# Shaping a minibinder against the Spo0A C-terminal domain

Target sequence: MGSRRAVAVEYLLSLGFKPGNSGFYYLSDLITMRLSGEEIAPLSTCGYPKVGRKYKKSAATVDKSIQNAISGAWMRGDIDTLYLQFGNTVSSDRGKPGNLQFVFQACENLRCSRISGSGNEK

Starting binder sequence: MSLYERALKSGRMRKRLKFLREALKPDEPATPTVTDLETGERAAITFRKAPDGTVTFTVERIPQ

Folding the sequences together gives this model.
């Protein structure tokens, strides 16, 4: 019924995302779709149109909203937590992950956390 | 060495500063936290963009 989506929502909140941001919900859906095995890549021709149809938004709007949501989390979130969980996705050019890289890494992080029950400590 | 001093010298802080210099707006501070993953010690670092464009910061330790 949405338990996988609820897990994605709680995870994003833990990283510093705000629930009032449209991009937060678009990310929650993309993460849920990928965890369910649904294809989302490439985002421009696959994931964004799928989300856009649900919310009656263009792919470009979905893209920008997600970029803004990630930027907000990168301004508010714990530096060490974000580095630990996403550091390999951050280029020196931007200082934050790209949209697809973020979604893929978030899915991997959730799979690892689910397996261990408290595996954030390794 | 204090928690914030260790964070400030790290490569991850350099990448975060690059992002903040471009994204931070004057009079809209950002207050991420830092965590020493071994001790659990935490601090809040408030970054501000001065009128001349420089980024300054203040640090507040978060009690455990």
């Amino acid at each position: 019924m949405g338990s996988r989506r609820a897990v994605a929502v709680e995870y994003l909140l833990s990283l510093g995302f705000k629930p009032g941001n449209s991009g937060f919900y678009y990310l929650s859906d993309l993460i849920t779709m990928r965890l369910s095995g649904e294809e989302i890549a490439p985002l421009s021709t696959c994931g964004y149109p799928k989300v856009g149809r649900k919310y009656k938004k263009s792919a470009a709007t979905v893209d920008k909203s997600i970029q803004n949501a990630i930027s907000g989390a990168w301004m508010r979130g714990d530096i060490d937590t974000l580095y630990l969980q996403f550091g390999n996705t951050v280029s020196s050019d931007r200082g934050k992950p790209g949209n697809l890289q973020f979604v893929f890494q978030a899915c991997e992080n959730l799979r690892c956390s689910r397996i261990s029950g408290s595996g954030n400590e390794k | 060495m204090s928690l914030y001093e260790r964070a400030l010298k790290s490569g991850r802080m350099r990448k975060r500063l690059k992002f903040l210099r471009e994204a931070l707006k004057p009079d809209e501070p950002a207050t991420p936290t830092v965590t020493d993953l071994e001790t659990g010690e935490r601090a809040a670092i408030t970054f501000r963009k001065a009128p001349d464009g420089t980024v300054t910061f203040t640090v507040e330790r978060i009690p455990q």

The target is a Spo0A (sporulation initiation factor) C-terminal domain-containing protein from Bacillota. The site combines a hydrophobic patch, formed by its W74, M75 and I79, with the acidic D78 and D80 and a loop from S92 to K96. The 64-residue binder meets it with two helices, a loop and a strand, in which T33 and T35 hydrogen-bond to target D78 and to the backbone at I79 and D80.

All structures and outcomes here are computed predictions, with no measured affinities behind them. Each step mutates the binder and is compared with the working design, the best so far.

## 1. F19→Y

F19→Y is predicted to be harmful. In helix 2, F19 rests against target S71, W74, M75, G95 and K96. Tyrosine adds only a hydroxyl, yet the complex can no longer be modelled reliably, perhaps because the ring's tip has little spare room. F19 stays.

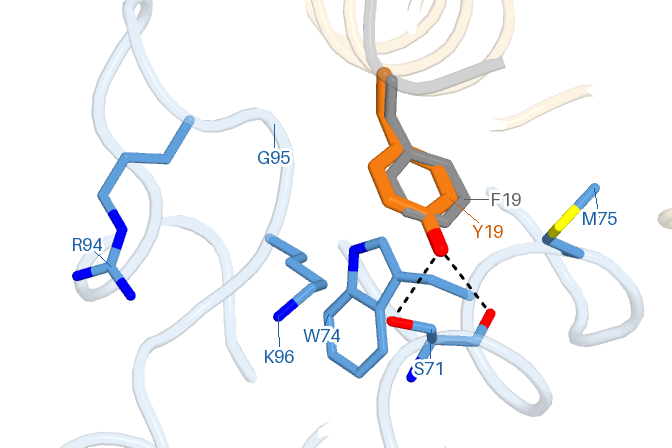
F19→Y beside target S71, W74, M75 and K96, with the old side chain gray, the new one orange and target residues blue. Only one of the repeated predictions is pictured each time, with dashes for its possible hydrogen bonds; the text follows the consensus of the predictions, so the two can differ.

## 2. R12→Q/A30→L/V34→E

The combination R12→Q/A30→L/V34→E is predicted to be very harmful. It removes the salt bridge from helix 1 to target D80, enlarges a loop residue touching M75, and puts a charge where the strand meets hydrophobic I79. Any of these could explain why the binding mode becomes uncertain, and none is kept.

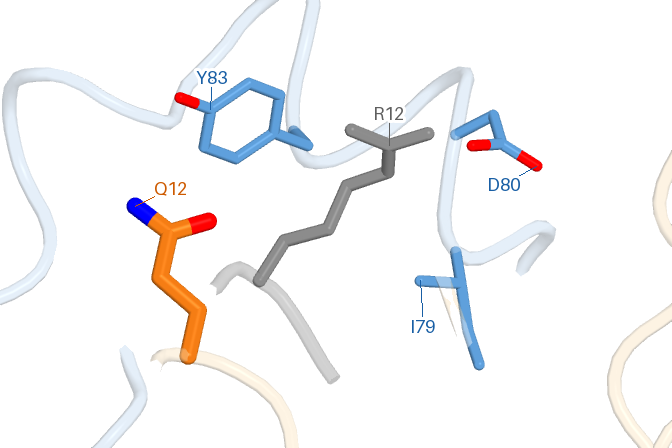
R12→Q overlaid on the earlier pose, near target I79, D80 and Y83.

## 3. R16→M/A30→L

Severe harm is predicted for R16→M/A30→L, which is discarded. R16, in helix 1, lies against target W74 and I79 and hydrogen-bonds to the W74 backbone. Methionine could pack there but cannot donate that bond. No dependable pose emerges, though the accompanying leucine beside target M75 could equally be responsible.

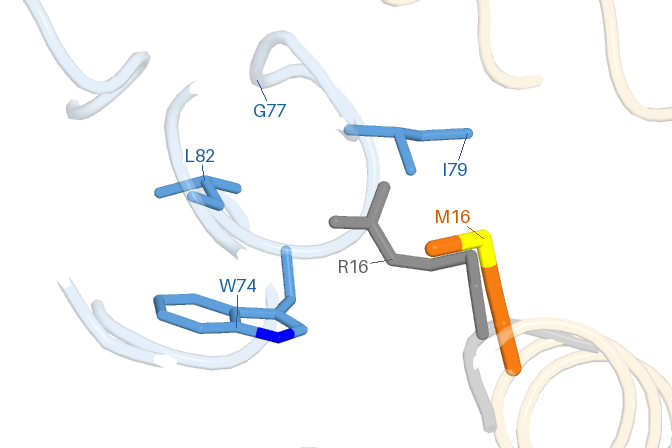
R16→M overlaid on the earlier pose, near target W74 and I79.

## 4. S10→I/L37→P

S10→I/L37→P is predicted to be harmless but no better, so the working design stands. Isoleucine gives helix 1 a new contact with target I79, while proline gives up the faint touch of loop residue L37 on target L84. Binder R16 and E28 gain hydrogen bonds and M13 reaches target Y83, but R12 loses its contacts. The gains and losses may cancel.

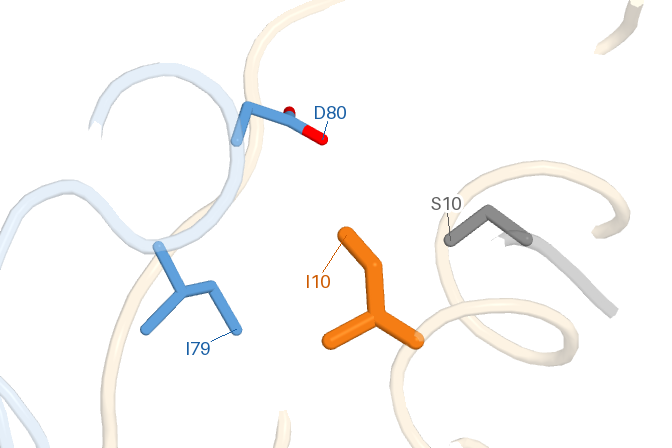
S10→I near target I79 and D80, with the old binder overlaid on the new pose.

## 5. R12→L

On its own, R12→L is predicted to be harmful. R12 packs against target I79 and Y83 and pairs with D80. Leucine offers hydrophobic surface without the charge, and the binder's placement becomes doubtful. In this design the arginine's charge or reach seems to matter, and it is retained.

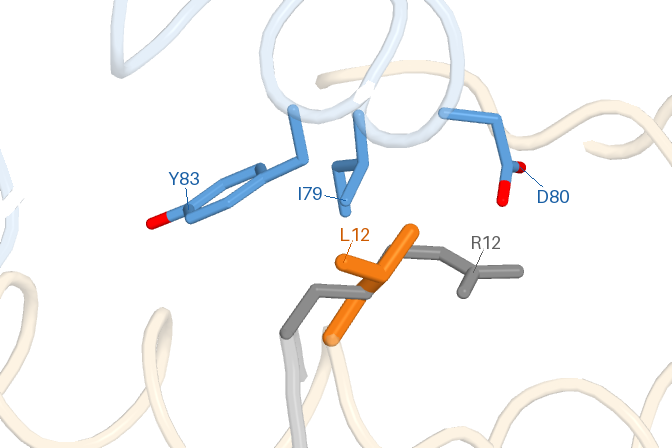
R12→L beside target I79, D80 and Y83.

## 6. F19→M/L24→F

F19→M/L24→F is predicted to do great harm and is dropped. A flexible chain replaces the ring against target W74 and K96, while a ring enters a loop position that only grazes M75. The resulting model is too uncertain to show which mutation is at fault.

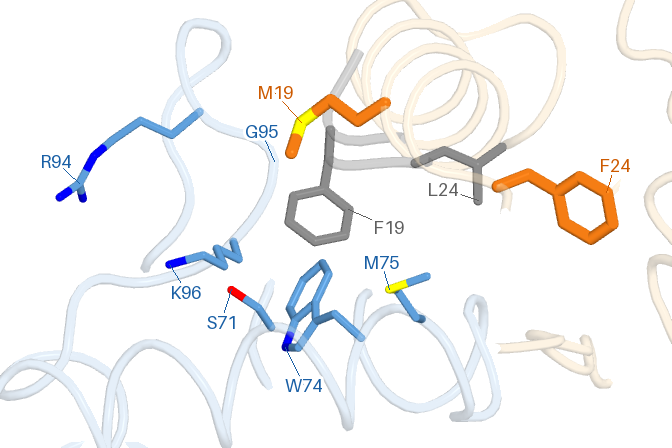
F19→M/L24→F with target S71, W74, M75 and K96.

## 7. A23→F/K25→E/P32→M

For A23→F/K25→E/P32→M, the prediction is strongly harmful. A23, in helix 2, lightly touches target M75, K25 has no lasting contact, and P32 sits on I79 just before the binder's strand. Crowding at M75 or loss of proline's rigidity could account for the unresolved pose. All three are set aside.

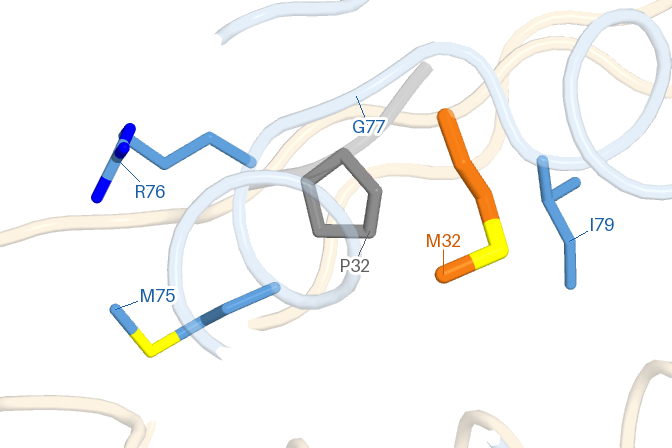
P32→M beside target M75, R76 and I79.

## 8. K15→S/P32→E

K15→S/P32→E is predicted to be harmful and is not adopted. K15, in helix 1, only brushes target V90 and G95. Glutamate at 32 seems the likelier reason that no clear pose forms, since it brings a charge to target I79, but the pair does not isolate it.

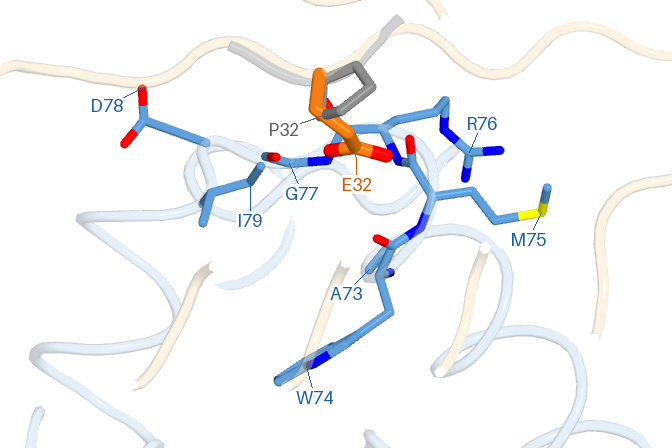
P32→E overlaid on the earlier pose, near target M75, R76, D78 and I79.

## 9. S10→I/L17→G

S10→I/L17→G is predicted to be helpful and becomes the working design. I10 again covers target I79, which suits a branched hydrocarbon, and R12 again lets go. This time binder R6 forms a salt bridge with target D80, and R14 packs on I79 while hydrogen-bonding to the W74 backbone.

Loop position 17 makes no steady contact before or after. Glycine may help helix 1 settle differently, but neither mutation can take sole credit.

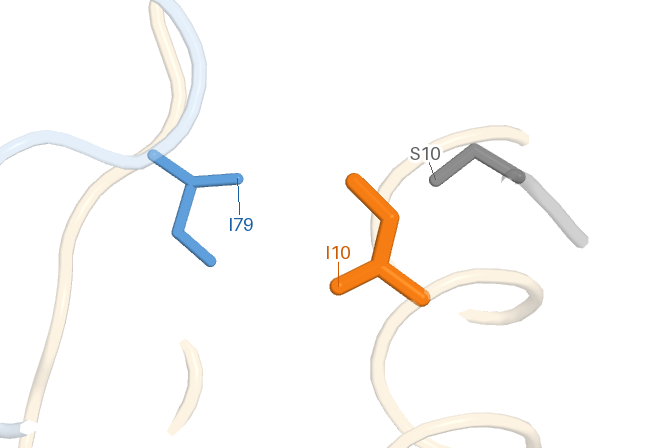
S10→I against target I79, with the old binder overlaid on the new pose.

## 10. L37→F

L37→F is predicted to be helpful and is carried forward. In the working design, this loop leucine has no steady hold on the target. Phenylalanine reaches target D80 and L84, and binder M13 picks up a contact with S91. The larger ring probably helps by extending the packed surface beyond the strand.

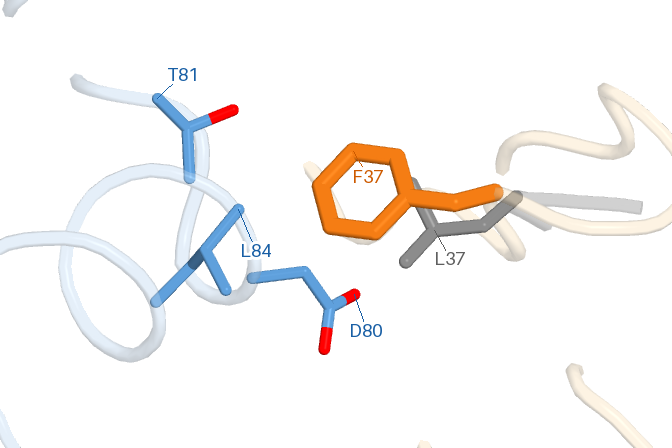
L37→F beside target D80, T81 and L84.

## 11. I10→E/R14→L

A very harmful result is predicted for I10→E/R14→L, so both residues stay as they were. Glutamate puts a negative charge on target I79, next to acidic D80, and leucine cannot make R14's hydrogen bond to the W74 backbone. Either could unseat helix 1, and the complex loses its defined arrangement.

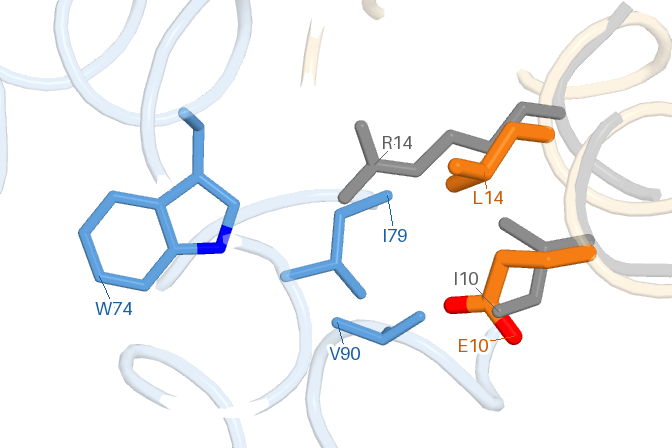
I10→E/R14→L overlaid on the earlier pose, near target W74, I79 and V90.

## 12. F19→N

F19→N is predicted to be harmless, without any gain, and F19 is kept. Asparagine gives up the packing on target S71, W74, M75 and K96 and merely skims R94. Binder M13 also leaves S91. The contacts do not explain why this costs so little. At least in this design, position 19 appears to tolerate shrinking, so a well-packed residue need not be essential.

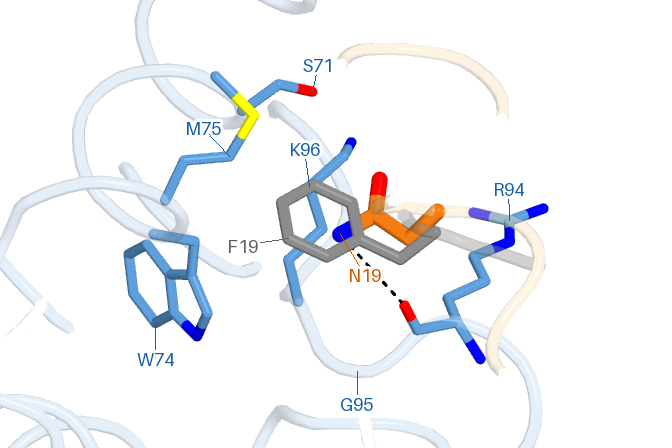
F19→N with target S71, W74, M75, R94 and K96.

## 13. K18→N/P32→D

K18→N/P32→D is predicted to be highly harmful and is rejected. K18, in helix 2, has only a marginal contact with target D93, whereas P32 now nestles against M75, R76 and I79. Aspartate would replace that rigid, nonpolar ring with a charge, a plausible but unproven reason why no convincing complex forms.

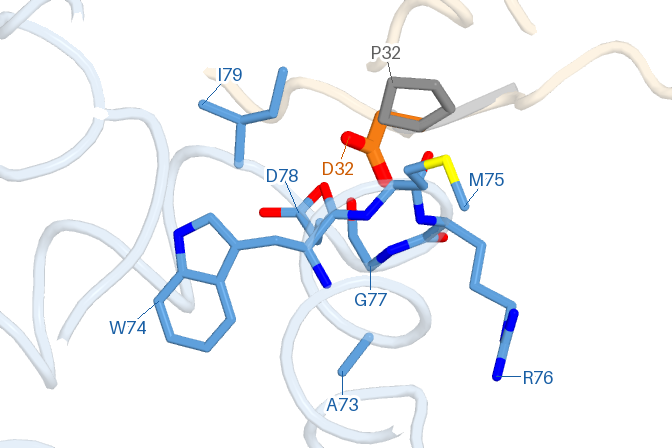
P32→D overlaid on the earlier pose, near target M75, R76, D78 and I79.

## 14. L24→Q/A30→M

Major harm is predicted from L24→Q/A30→M, and neither is kept. Both loop positions face target M75, L24 barely and A30 closely. Glutamine adds polarity and methionine adds length where a methyl group suffices. The pose is unreliable, so crowding remains a guess.

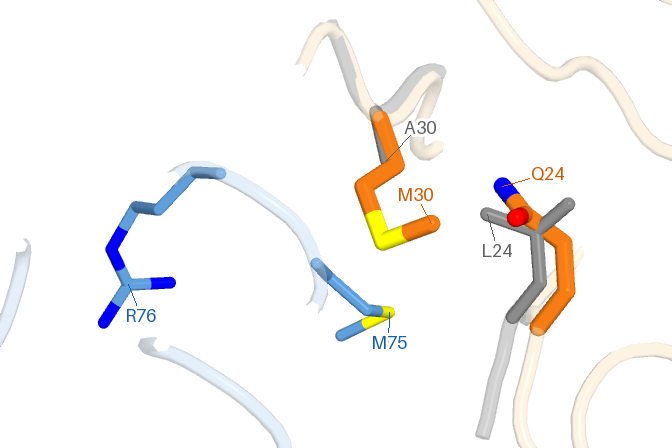
L24→Q/A30→M overlaid on the earlier pose, near target M75 and R76.

## 15. L20→M/A30→F/F37→H

The triple mutation L20→M/A30→F/F37→H is predicted to be very harmful. L20, in helix 2, and A30 both press on target M75, and F37 covers D80 and L84. The variant adds bulk at M75 and makes the ring at 37 more polar. With no trustworthy model to separate these effects, the working design is unchanged.

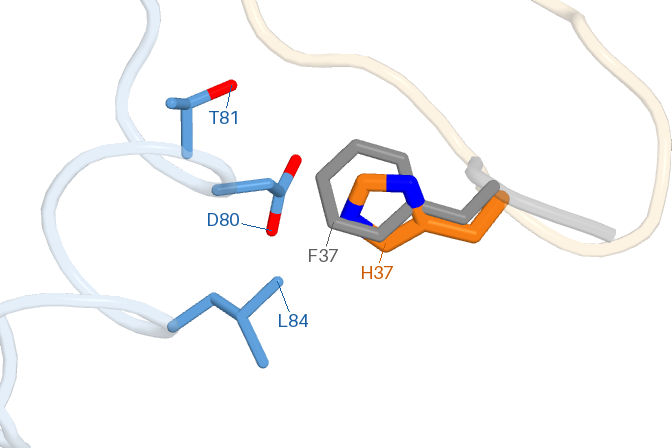
F37→H overlaid on the earlier pose, near target D80, T81 and L84.

## 16. M13→P/L24→R/P32→R

M13→P/L24→R/P32→R is predicted to be severely harmful and goes no further. Proline may distort helix 1 where M13 meets target V90 and S91. The arginines bring long, charged chains toward target M75, with the one at 32 also near the like-charged R76. The binder finds no settled position, and all three are suspects.

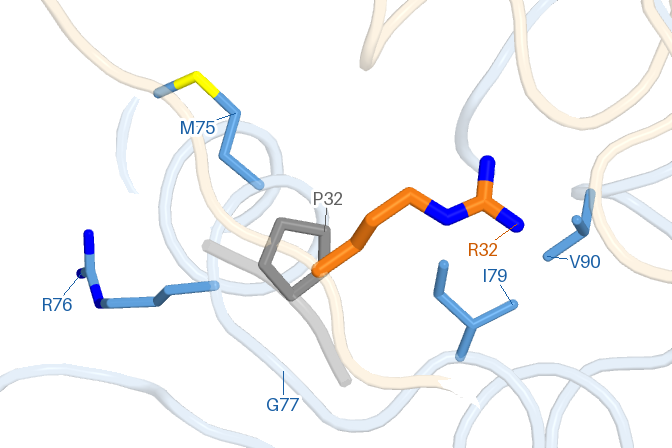
P32→R overlaid on the earlier pose, near target M75, R76 and I79.

## 17. A30→L

A30→L alone is predicted to be very harmful, and alanine stays. Its methyl group packs on target M75, and enlarging it is enough to leave the pose undetermined. The space is probably too tight. That reading fits every leucine, methionine and phenylalanine tried here, and it means the partner mutations in steps 2, 3, 14 and 15 cannot be judged from those results.

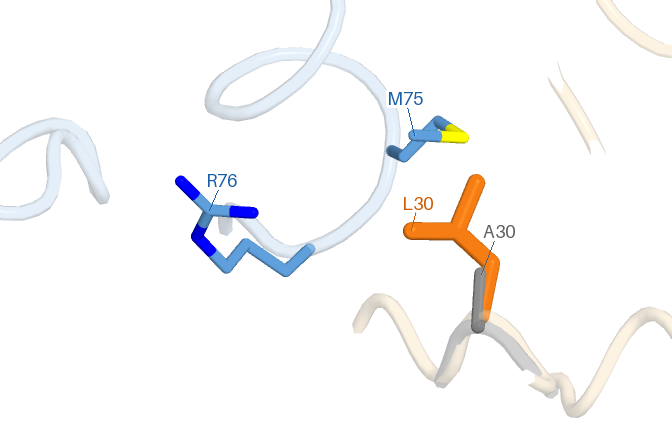
A30→L overlaid on the earlier pose, near target M75 and R76.

## 18. F19→Y/F37→E

F19→Y/F37→E is predicted to cause heavy harm and is abandoned. Tyrosine beside target W74 and K96 was already unfavorable in step 1. Glutamate at 37 also trades the ring on target L84 for a charge that D80 may repel. Both could contribute to the lack of a credible pose.

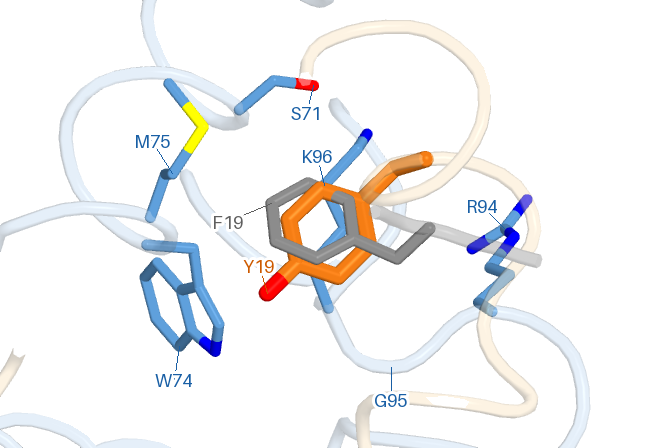
F19→Y beside target S71, W74, M75 and K96.

## 19. R6→H/G17→L/I45→V

R6→H/G17→L/I45→V is predicted to be helpful and becomes the working design. In helix 1, histidine exchanges the salt bridge to target D80 for a hydrogen bond and packing. The restored L17 now rests on target G95, so glycine is not required here. V45, in strand 2, loses a slight contact with target I79, while binder M13 leaves S91 and F19 leaves M75. The new packing may outweigh these losses, but the gain belongs to the three mutations together.

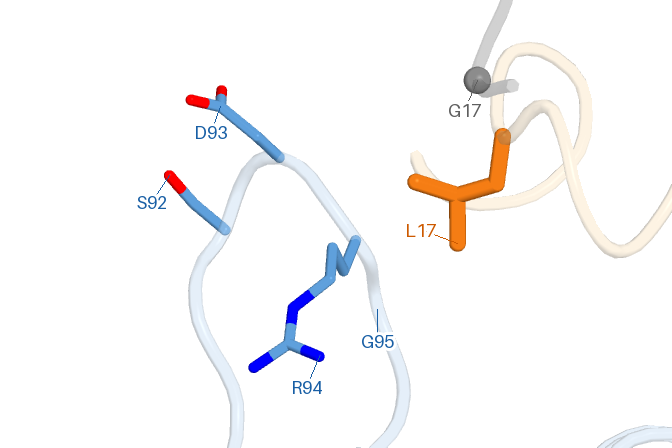
G17→L beside target S92, D93, R94 and G95.

## The resulting design

The best design overall comes from step 19 and differs from the start by R6→H/S10→I/L37→F/I45→V. It is predicted to bind far better, with a confidently modelled interface.

Final binder sequence: MSLYEHALKIGRMRKRLKFLREALKPDEPATPTVTDFETGERAAVTFRKAPDGTVTFTVERIPQ

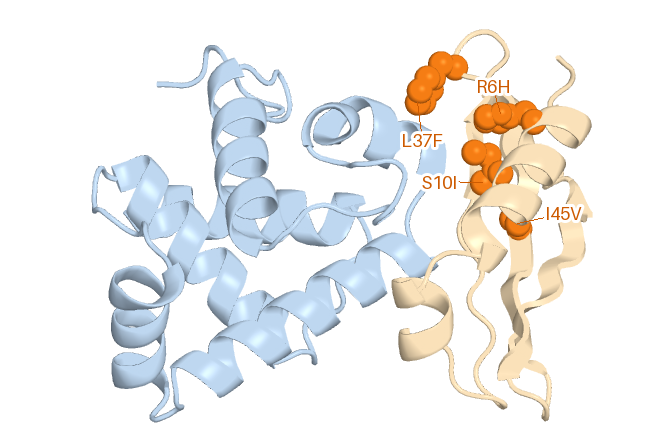
The whole final complex, with the target pale blue, the binder pale orange and side chains that differ from the start as orange spheres.

## What the target wants from a binder

The predictions favor nonpolar packing around target I79, supplied by binder I10, P32, V34 and the stem of R14, whose hydrogen bond to the W74 backbone adds a polar anchor. The strand's T33 and T35, never mutated, bond to target D78 and to the backbone at G77, I79 and D80. Target D80 accepts a positive or hydrogen-bonding partner, such as arginine or histidine at binder position 6, and a hydrophobic ring at 37 is favored over D80 and L84.

Target M75 is met by small side chains, A23 and A30, and the evidence for staying small is clearest at 30. Binder L17 and F19 cover the region around target G95, although asparagine is tolerated at 19.

The predictions argue most directly against bulk at 30 and tyrosine at 19. Replacing P32, or placing acidic residues against target I79 and D80, also looks unfavorable, though these changes were only tried alongside other mutations.